The target was a YceI family protein from Comamonadaceae: MTQTLALLSAAALGCSLAPAAWAQQNLLAQHSRIEFTFEQLGVPVTGHFKAFEGEIALKLDELPASRLRLDVDTGSATLGDAQTDAELRKAAWFDTAAFPKARFALDKLQATGKNEYQAHGTLTIKNISHPVQAPVRLEAANGHAMARGSFTIERLSYQVGSGEWSDTSVVANPVRVQFQLAIEGLNPAQ

The starting binder was a nanobody: QVQLVESGGGLVQAGGSLRLSCAASGFTPSISAMYWYRQAPGKEREWVAAIIWSDGRTRYADSVKGRFTISRDNAKNTVYLQMNSLKPEDTAVYYCNVLQASPRRLPRFYWGQGTQVTVSA

Backbone model:
């Protein structure tokens, strides 16, 4: 009869040890920003996404074990103009009714210097996936780490801005994505 | 306000020529592109030709390439469509259109009222 009580105690301790995967890293969306910049008839235009979330497990002392996935609400894209924002949700652009999320999934993180990395990942928009890579810098800030970087995509390779919008002399094909990600529980190297 | 007035349409025999004009006002040329579209009865509106106002680059739909020429006159704020070797299939209402950029939104289209082109066999 005493063995049964011991097994229950061991099971409780085992569960506590497993969930003690402390060092959960959390994306602080309210301190983060994802911007996109493109040209139209030579005029630069910058927008951003209002809503995104992430699952983050970066291991800076064991880079191959690092994991990161960002999900961006495509319906949250804004240039600050209601008519434009509605257009961006349509089939020719993000088609948010069919594809509510865009995703970045980290494939590899390589050190390039102190708190500097090359991130390799897969970006999926409208169910179309392409490899991307970006230099990333980490900085300590106010109780979290800030990850900053940028990369360029070709919007038409994701069918973003199709139909009459596919004319690259009017709306340029390159889109620069700039990100600032506030990550709680991540400690940059000293 | 952007205003566009097309003219120069009419009736012409196959193999003939017409020159369409589009007088434009109220736009900012350096950030604008000008277009010709057409719509045949019972069909959707289709793109025909484009010109970037600032540098004069042009593009054409495959169906009109080599037969049609778009051009502009900066002094008159006027866009032209020279249509040569006309075919019955070119019969449509032709619309002038301007697309103007903004730093704060996607470009907006501004349309004229159209001019009828009829090509008889």
């Amino acid at each position: 009869m005493t063995q049964t009580l011991a097994l229950l105690s061991a099971a409780a301790l085992g569960c506590s040890l497993a969930p003690a995967a402390w060092a959960q890293q959390n994306l602080l969306a309210q301190h983060s920003r994802i911007e996109f910049t493109f040209e139209q008839l030579g005029v630069p235009v910058t927008g951003h996404f209002k809503a995104f979330e992430g699952e983050i497990a970066l291991k800076l002392d064991e880079l191959p074990a690092s994991r990161l996935r960002l999900d961006v609400d495509t319906g949250s894209a804004t240039l600050g103009d209601a008519q434009t924002d509605a257009e961006l949700r349509k089939a020719a652009w993000f088609d948010t009714a069919a594809f509510p999320k865009a995703r970045f999934a980290l494939d590899k993180l390589q050190a390039t210097g102190k708190n500097e990395y090359q991130a390799h990942g897969t970006l999926t928009i409208k169910n179309i996936s392409h490899p991307v890579q970006a230099p990333v810098r980490l900085e300590a800030a106010n109780g979290h780490a800030m990850a900053r970087g940028s990369f360029t995509i070709e919007r038409l390779s994701y069918q973003v801005g199709s139909g009459e919008w596919s004319d690259t002399s009017v709306v340029a094909n390159p889109v620069r994505v700039q990100f600032q990600l506030a990550i709680e529980g991540l400690n940059p190297a000293q | 306000q952007v205003q566009l007035v097309e003219s120069g349409g009419g009736l012409v025999q196959a193999g003939g020529s017409l020159r369409l004009s589009c007088a434009a006002s109220g736009f900012t040329p350096s950030i604008s592109a000008m277009y010709w579209y057409r719509q045949a009865p019972g069909k959707e509106r289709e793109w025909v030709a484009a010109i970037i106002w600032s540098d004069g680059r042009t593009r054409y739909a495959d169906s009109v390439k080599g037969r049609f020429t778009i051009s502009r006159d900066n002094a008159k704020n006027t866009v032209y469509l020279q249509m040569n070797s006309l075919k019955p299939e070119d019969t449509a209402v032709y619309y002038c259109n301007v697309l103007q950029a903004s730093p704060r939104r996607l470009p907006r289209f501004y349309w004229g009222q159209g001019t009828q082109v009829t090509v008889s066999a």

Numbering runs sequentially along each chain, without antibody conventions. At the start, binder CDR3 lay against target strand residues Phe38, Gln40 and Val43, helix residues Thr84 and Glu87, and loop residues Trp93 and Trp165. CDR1 and CDR2 met target Leu41, while binder arginines paired with target Asp81 and Asp167. All structures and outcomes here came from computation, and no affinity was measured.

## Mutant 1

Arg59Lys, Ala101Glu, Ser102Pro and Leu106Ile together were predicted to impair binding severely, and no reliable complex emerged. Binder Ala101 had nestled against target Gln40, Leu41 and Val43, a mostly nonpolar spot likely to disfavor glutamate. Proline at 102 also removed a backbone NH where serine's backbone had bonded to target Gln40.

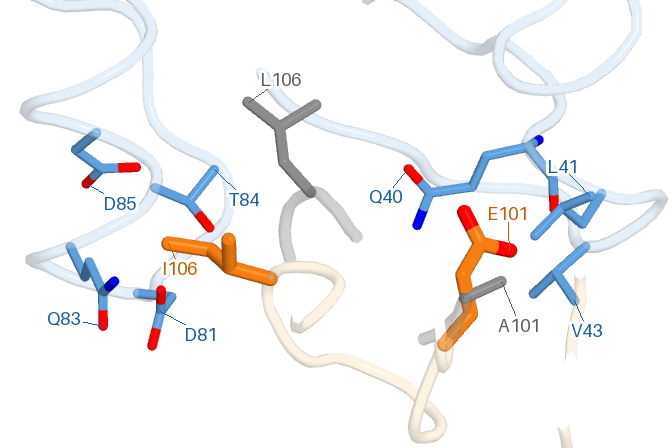
Leu106Ile and Ala101Glu are overlaid on the earlier pose near target Gln40, Val43 and Thr84, with old side chains gray, new ones orange and target residues blue. The close-ups each come from a single predicted structure, whose polar contacts are dashed; the text goes by what most predictions agree on, which may be fewer bonds.

## Mutant 2

With Tyr35Lys, Arg104Ile, Leu106Gln and Arg108Lys, the nanobody underperformed the start in silico. The pose shifted: polar Gln106 left leucine's site around target Phe38 and Trp93 for target Thr46, Leu79 and Gly80, and binder residues 102 and 105 lost their backbone bonds to target Gln40. Lys108 kept the salt bridge to target Asp81 and Lys35 gained one to target Glu164, apparently without compensating.

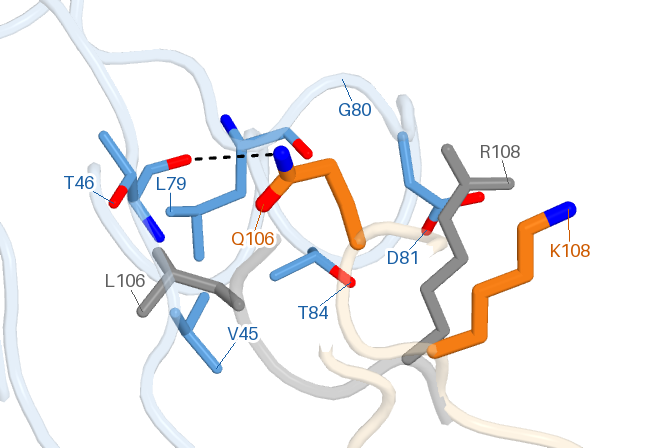
Leu106Gln and Arg108Lys appear near target Thr46, Leu79 and Asp81, with the old binder laid onto the new pose.

## Mutant 3

Ala101Tyr with Pro107Met gave a far poorer predicted binder, lacking a credible pose. Tyrosine may have been too large for alanine's place beside target Leu41 and Val43. Methionine, meanwhile, gave up the rigid proline ring that had rested on target Gln40 and Trp165.

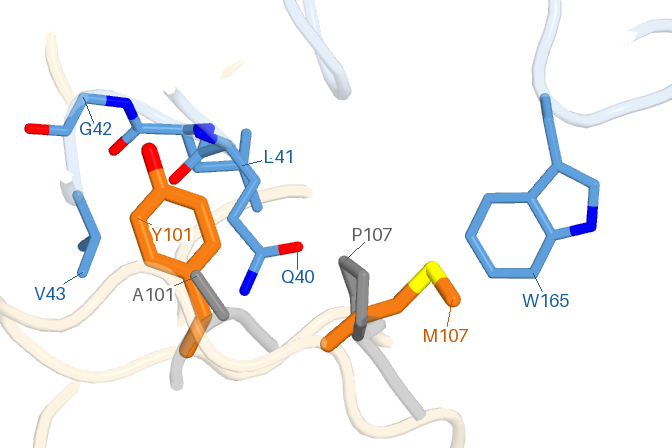
Pro107Met and Ala101Tyr are overlaid on the earlier pose beside target Gln40, Leu41 and Trp165.

## Mutant 4

The combination of Ile31Arg, Ser54Arg, Arg57Asn and Arg105Tyr was predicted to bind more tightly and became the best design so far. In CDR2, Arg54 reached the backbone of target Leu41 with a hydrogen bond that serine had lacked, a plausible but unisolated source of the gain. Asn57 gave up only a glancing contact. Arg31 still touched target Val43, and Tyr105 preserved both the backbone bond to target Gln40 and the packing on target Asp81.

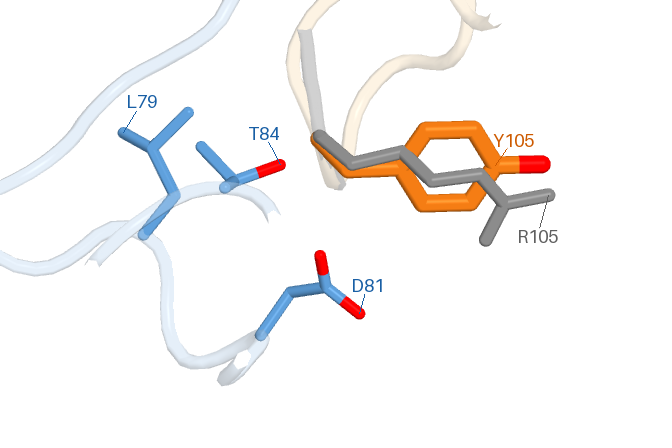
Arg105Tyr is shown with target Leu79, Asp81 and Thr84.

## Mutant 5

Arg31Leu and Ala101His were predicted to weaken binding greatly relative to mutant 4, and the model could not place the nanobody with confidence. Binder position 31 had met target Val43 as either isoleucine or arginine, so leucine seemed the milder change. Crowding by histidine at 101 was the likelier cause, consistent with glutamate and tyrosine there.

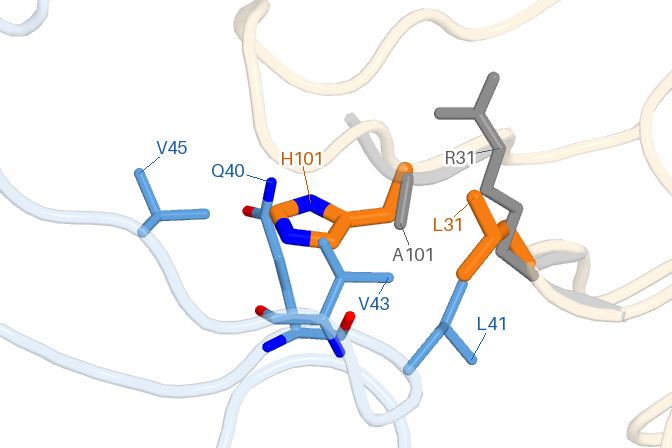
Ala101His and Arg31Leu are overlaid on the earlier pose near target Gln40, Leu41 and Val43.

## Mutant 6

Ser30Phe, Ser32Lys, Tyr105His and Leu106Trp underperformed badly in silico, yielding no dependable pose. Binder Leu106 had fitted among target Phe38, Thr84, Glu87, Leu88 and Trp93, where tryptophan may have lacked room. The CDR1 serines had only grazed target Leu41, but enlarging them could have disturbed their loop.

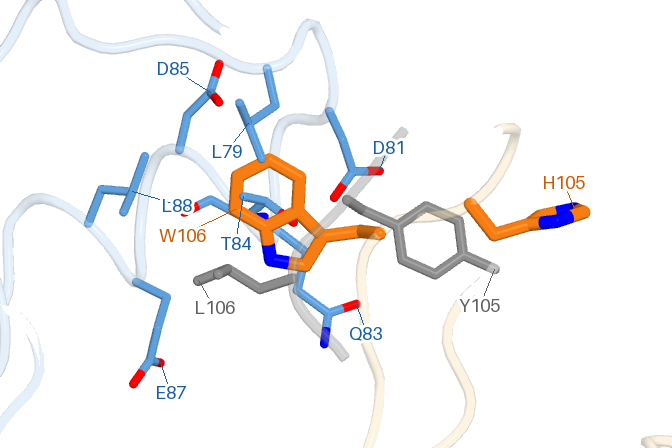
Leu106Trp and Tyr105His are overlaid on the earlier pose near target Asp81, Thr84 and Leu88.

## Mutant 7

A much poorer predicted binder, with no trustworthy pose, resulted from Ala33Ser and Ser102Leu. Serine put a hydroxyl where binder Ala33 had made a nonpolar contact with target Leu41. Leucine could in principle retain the backbone bond from 102 to target Gln40, so any harm there may have involved bulk or loop shape.

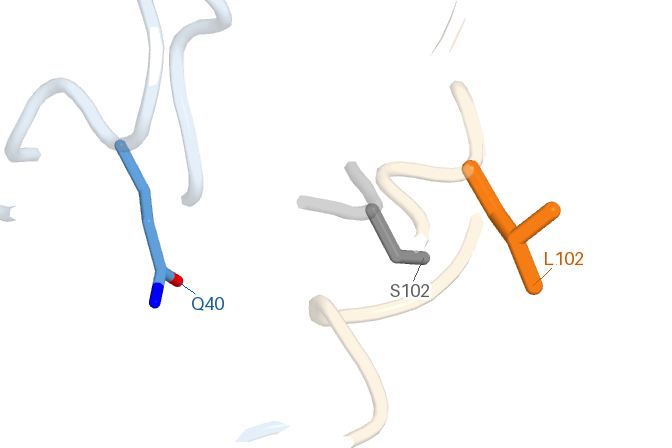
Ser102Leu is shown beside target Gln40.

## Mutant 8

Together, Arg31Lys, Pro103Tyr, Leu106Val and Phe109Val were predicted to bind far more weakly, and no convincing complex formed. The CDR3 replacements altered Pro103's contact with target Val43, shortened the side chain reaching toward target Phe38 and Trp93, and removed a ring from target Glu164 and Trp165. Their separate effects could not be distinguished.

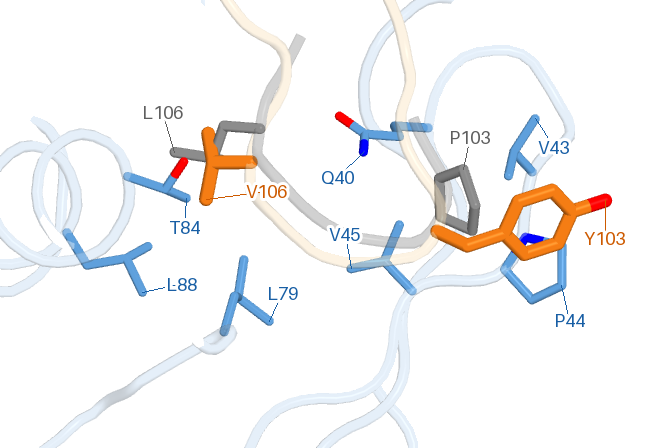
Leu106Val and Pro103Tyr are shown with target Val43, Thr84 and Leu88.

## Mutant 9

Arg31Ile, Arg59Lys, Pro103Gly and Phe109Ser outperformed mutant 4 in silico and were carried forward. Lys59 formed a salt bridge with target Asp167, which arginine had only brushed in mutant 4, and Ile31 kept the contact with target Val43. Gly103 and Ser109 both lost packing, while binder Leu106 exchanged target Leu88 for Trp165. The charge pair may have outweighed the losses.

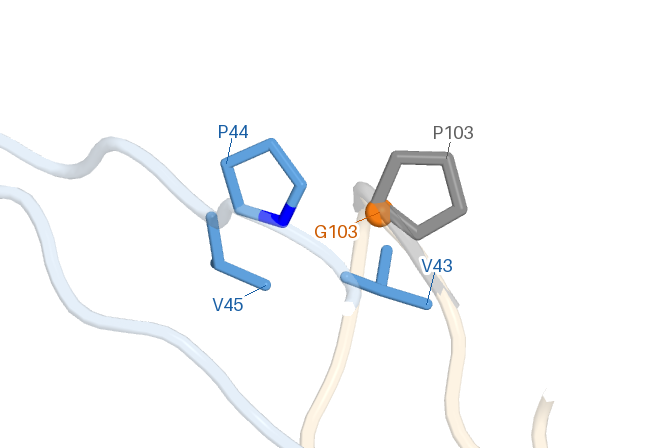
Pro103Gly is shown against target Val43, Pro44 and Val45.

## Mutant 10

Compared with mutant 9, Arg54Ser, Leu99Lys, Gly103Pro and Pro107Gly were predicted to impair binding sharply. Ser54 lost the hydrogen bond to target Leu41, and Lys99 brought a charge against nonpolar target Val170, though it also reached target Glu164. Gly107 bonded to target Gln40 through its backbone but abandoned proline's packing on that residue and Trp165. Renewed contact between Pro103 and target Val43 did not rescue the combination.

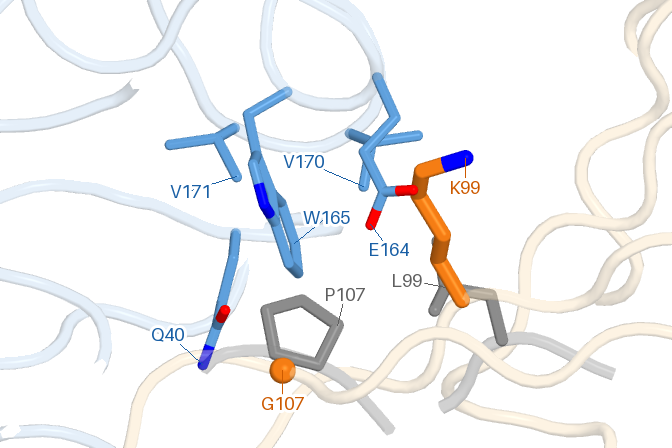
Leu99Lys and Pro107Gly are shown with target Gln40, Glu164, Trp165 and Val170.

## Mutant 11

Ser32Gly paired with Arg108Trp made a markedly poorer predicted binder whose placement was uncertain. Tryptophan could not reproduce binder Arg108's salt bridge to target Asp81, a reasonable explanation, although glycine may also have loosened CDR1 beside target Leu41.

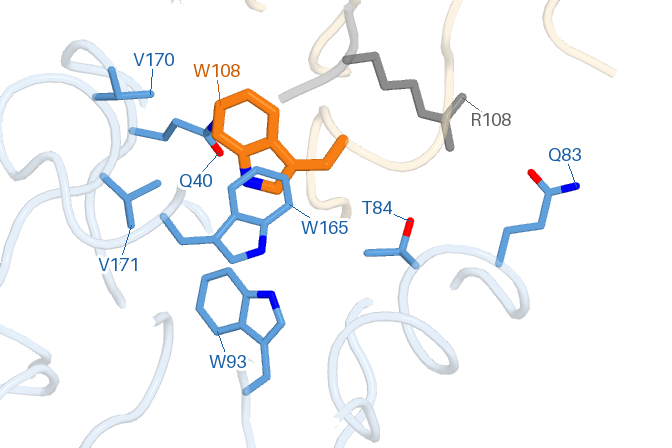
Arg108Trp is shown with target Gln83, Thr84, Trp93 and Trp165.

## Mutant 12

The mutant carrying Ser30His, Ser32Thr, Tyr105Asn and Leu106Phe fell far behind in silico, with no reliable pose. Asparagine offered less surface than tyrosine to target Asp81, and phenylalanine placed a rigid ring in leucine's site by target Phe38, Trp93 and Trp165. Either change, or those in CDR1, could have been responsible.

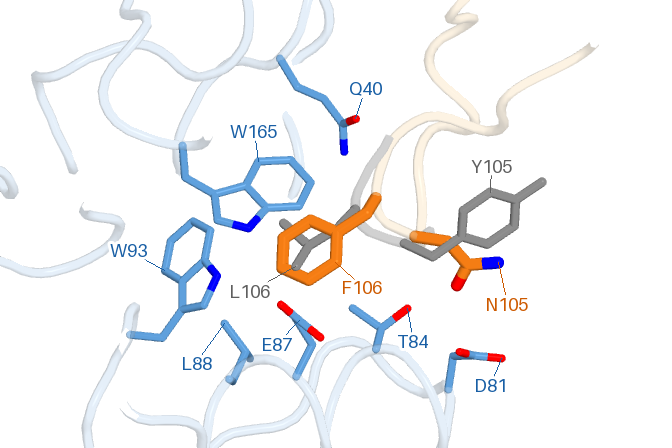
Leu106Phe and Tyr105Asn are shown with target Asp81, Thr84, Trp93 and Trp165.

## Mutant 13

Gly103Pro and Ser109Arg were predicted to improve binding, and this mutant succeeded mutant 9 as the best design so far. Proline restored packing on target Val43 and probably stiffened CDR3. Arg109 formed a salt bridge with target Glu164, whereas serine had made no lasting contact. Both suited their surroundings, but neither was tested alone.

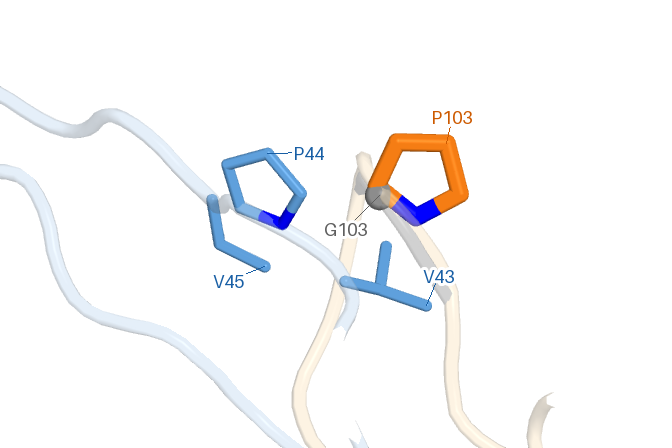
Gly103Pro is shown beside target Val43, Pro44 and Val45.

## Mutant 14

Predicted binding became far weaker than mutant 13's with Ile31Val, Arg54Trp, Pro103Trp and Tyr105Gln, and the pose was unresolved. Tryptophans replaced the arginine bonded to target Leu41 and the compact proline on target Val43, possibly crowding that stretch. Val31 and Gln105 also offered smaller surfaces to target Val43 and Asp81, respectively.

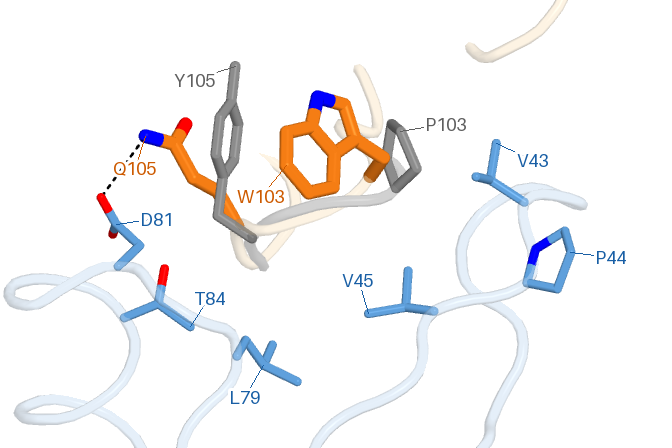
Tyr105Gln and Pro103Trp are shown with target Val43, Pro44 and Asp81.

## Mutant 15

Lys59Asn with Leu106Phe underperformed by a wide margin in silico. Neutral Asn59 lost lysine's salt bridge to target Asp167 and its hydrogen bond to target Ser169. Phe106 kept leucine's partners and added target Leu79, but target Trp165 now touched binder Leu99 and no longer Pro107. The lost charge pair or this repacking may explain the decline, despite the ring's wider reach.

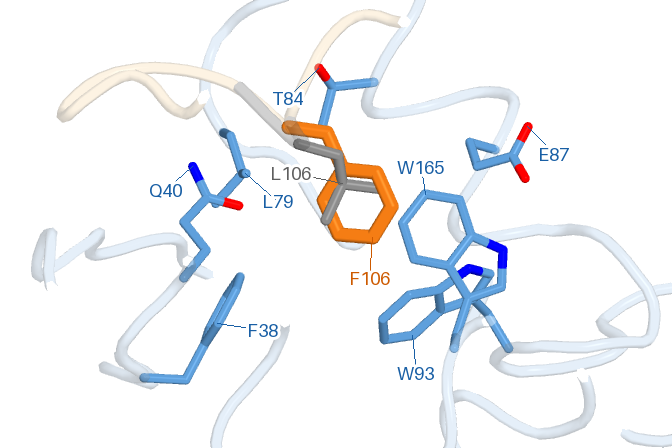
Leu106Phe is shown among target Phe38, Leu79, Trp93 and Trp165.

## Mutant 16

The replacements Ile31Arg, Arg54Ser, Lys59Arg and Ser102Gly were predicted to bind more weakly. Arg31, Arg59 and Gly102 maintained contacts with target Val43, Asp167 and Gln40, respectively. However, Ser54 let go of target Leu41, position 59 lost its bond to target Ser169, and binder Leu106 slipped off target Phe38. These losses probably outweighed a new contact between binder Pro107 and target Val171.

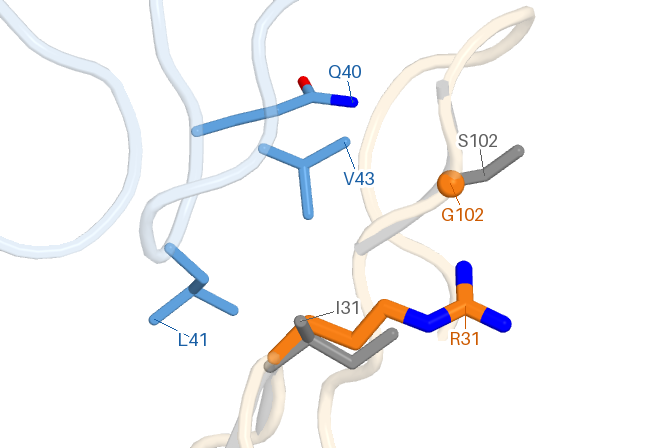
Ser102Gly and Ile31Arg are shown with target Gln40, Leu41 and Val43.

## Mutant 17

Introducing Ser30Met, Ser32Arg, Arg104Asn and Pro107Arg produced a far poorer predicted binder with no settled pose. The original residues at 30, 32 and 104 had made only marginal contacts. Suspicion therefore fell on the long, charged arginine replacing proline against target Gln40 and Trp165, although every mutant altering binder Ser32 had also lost its pose.

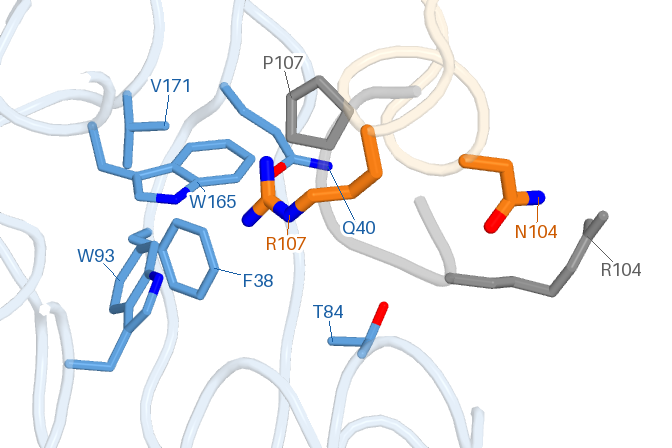
Pro107Arg and Arg104Asn are overlaid on the earlier pose near target Phe38, Gln40 and Trp165.

## Mutant 18

Pro103Gly and Pro107Gln were predicted to impair binding substantially. Gly103 only skimmed target Val43, but Gln107 retained packing on target Gln40 and Trp165 and added a backbone bond to Gln40. The contacts thus hardly explained so large a decline. Since mutant 9 had accommodated Gly103, losing the constraint of Pro107, or of both prolines, may have mattered.

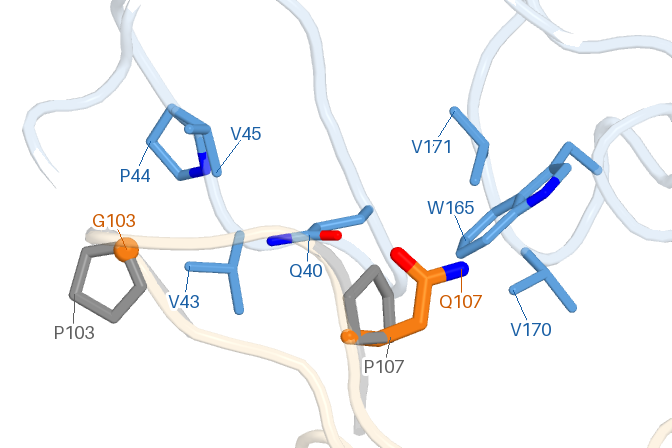
Pro107Gln and Pro103Gly are shown with target Gln40, Val43 and Trp165.

## What the predictions favored

Mutant 13 was the best design overall, with a confident modelled interface and far better predicted binding than the start. It retained Ser54Arg, Arg57Asn, Arg59Lys, Arg105Tyr and Phe109Arg.

Its sequence was: QVQLVESGGGLVQAGGSLRLSCAASGFTPSISAMYWYRQAPGKEREWVAAIIWRDGNTKYADSVKGRFTISRDNAKNTVYLQMNSLKPEDTAVYYCNVLQASPRYLPRRYWGQGTQVTVSA

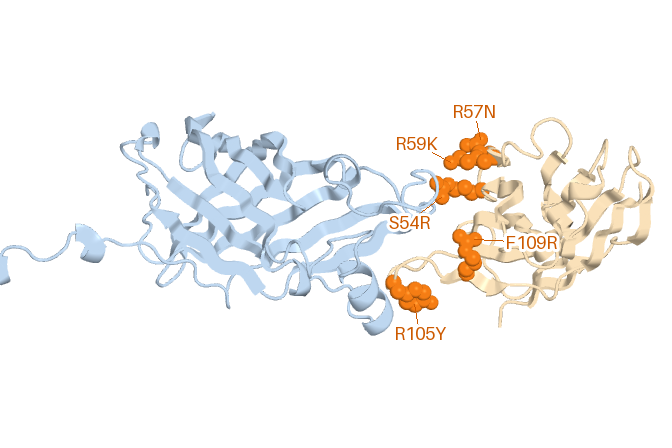
The final complex is shown with the target pale blue, the binder pale orange and side chains that differ from the start as orange spheres.

The predictions favored a closely fitted CDR3: small Ala101 against target Gln40, Leu41 and Val43, backbone bonds from Ser102 and Tyr105 to target Gln40, and Leu106 among target Phe38, Thr84, Glu87, Trp93 and Trp165. Binder Pro107 suited target Gln40 and Trp165, and Pro103 suited target Val43, although glycine was tolerated at 103. Nonpolar binder Ile31, Ala33, Ile52 and Leu99 covered target Val43, Leu41 and Val170.

Around this core, the predictions favored positive side chains: binder Lys59 for target Asp167, Arg108 for target Asp81, and Arg109 for target Glu164, with Arg54 bonding to the backbone of target Leu41.

They disfavored enlarging binder position 101, replacing Leu106 or Pro107, putting aromatic bulk at 103, altering Ser30 or Ser32, and removing the charge at 54, 59 or 108. Because replacements always came in groups, these preferences remain inferences from combinations.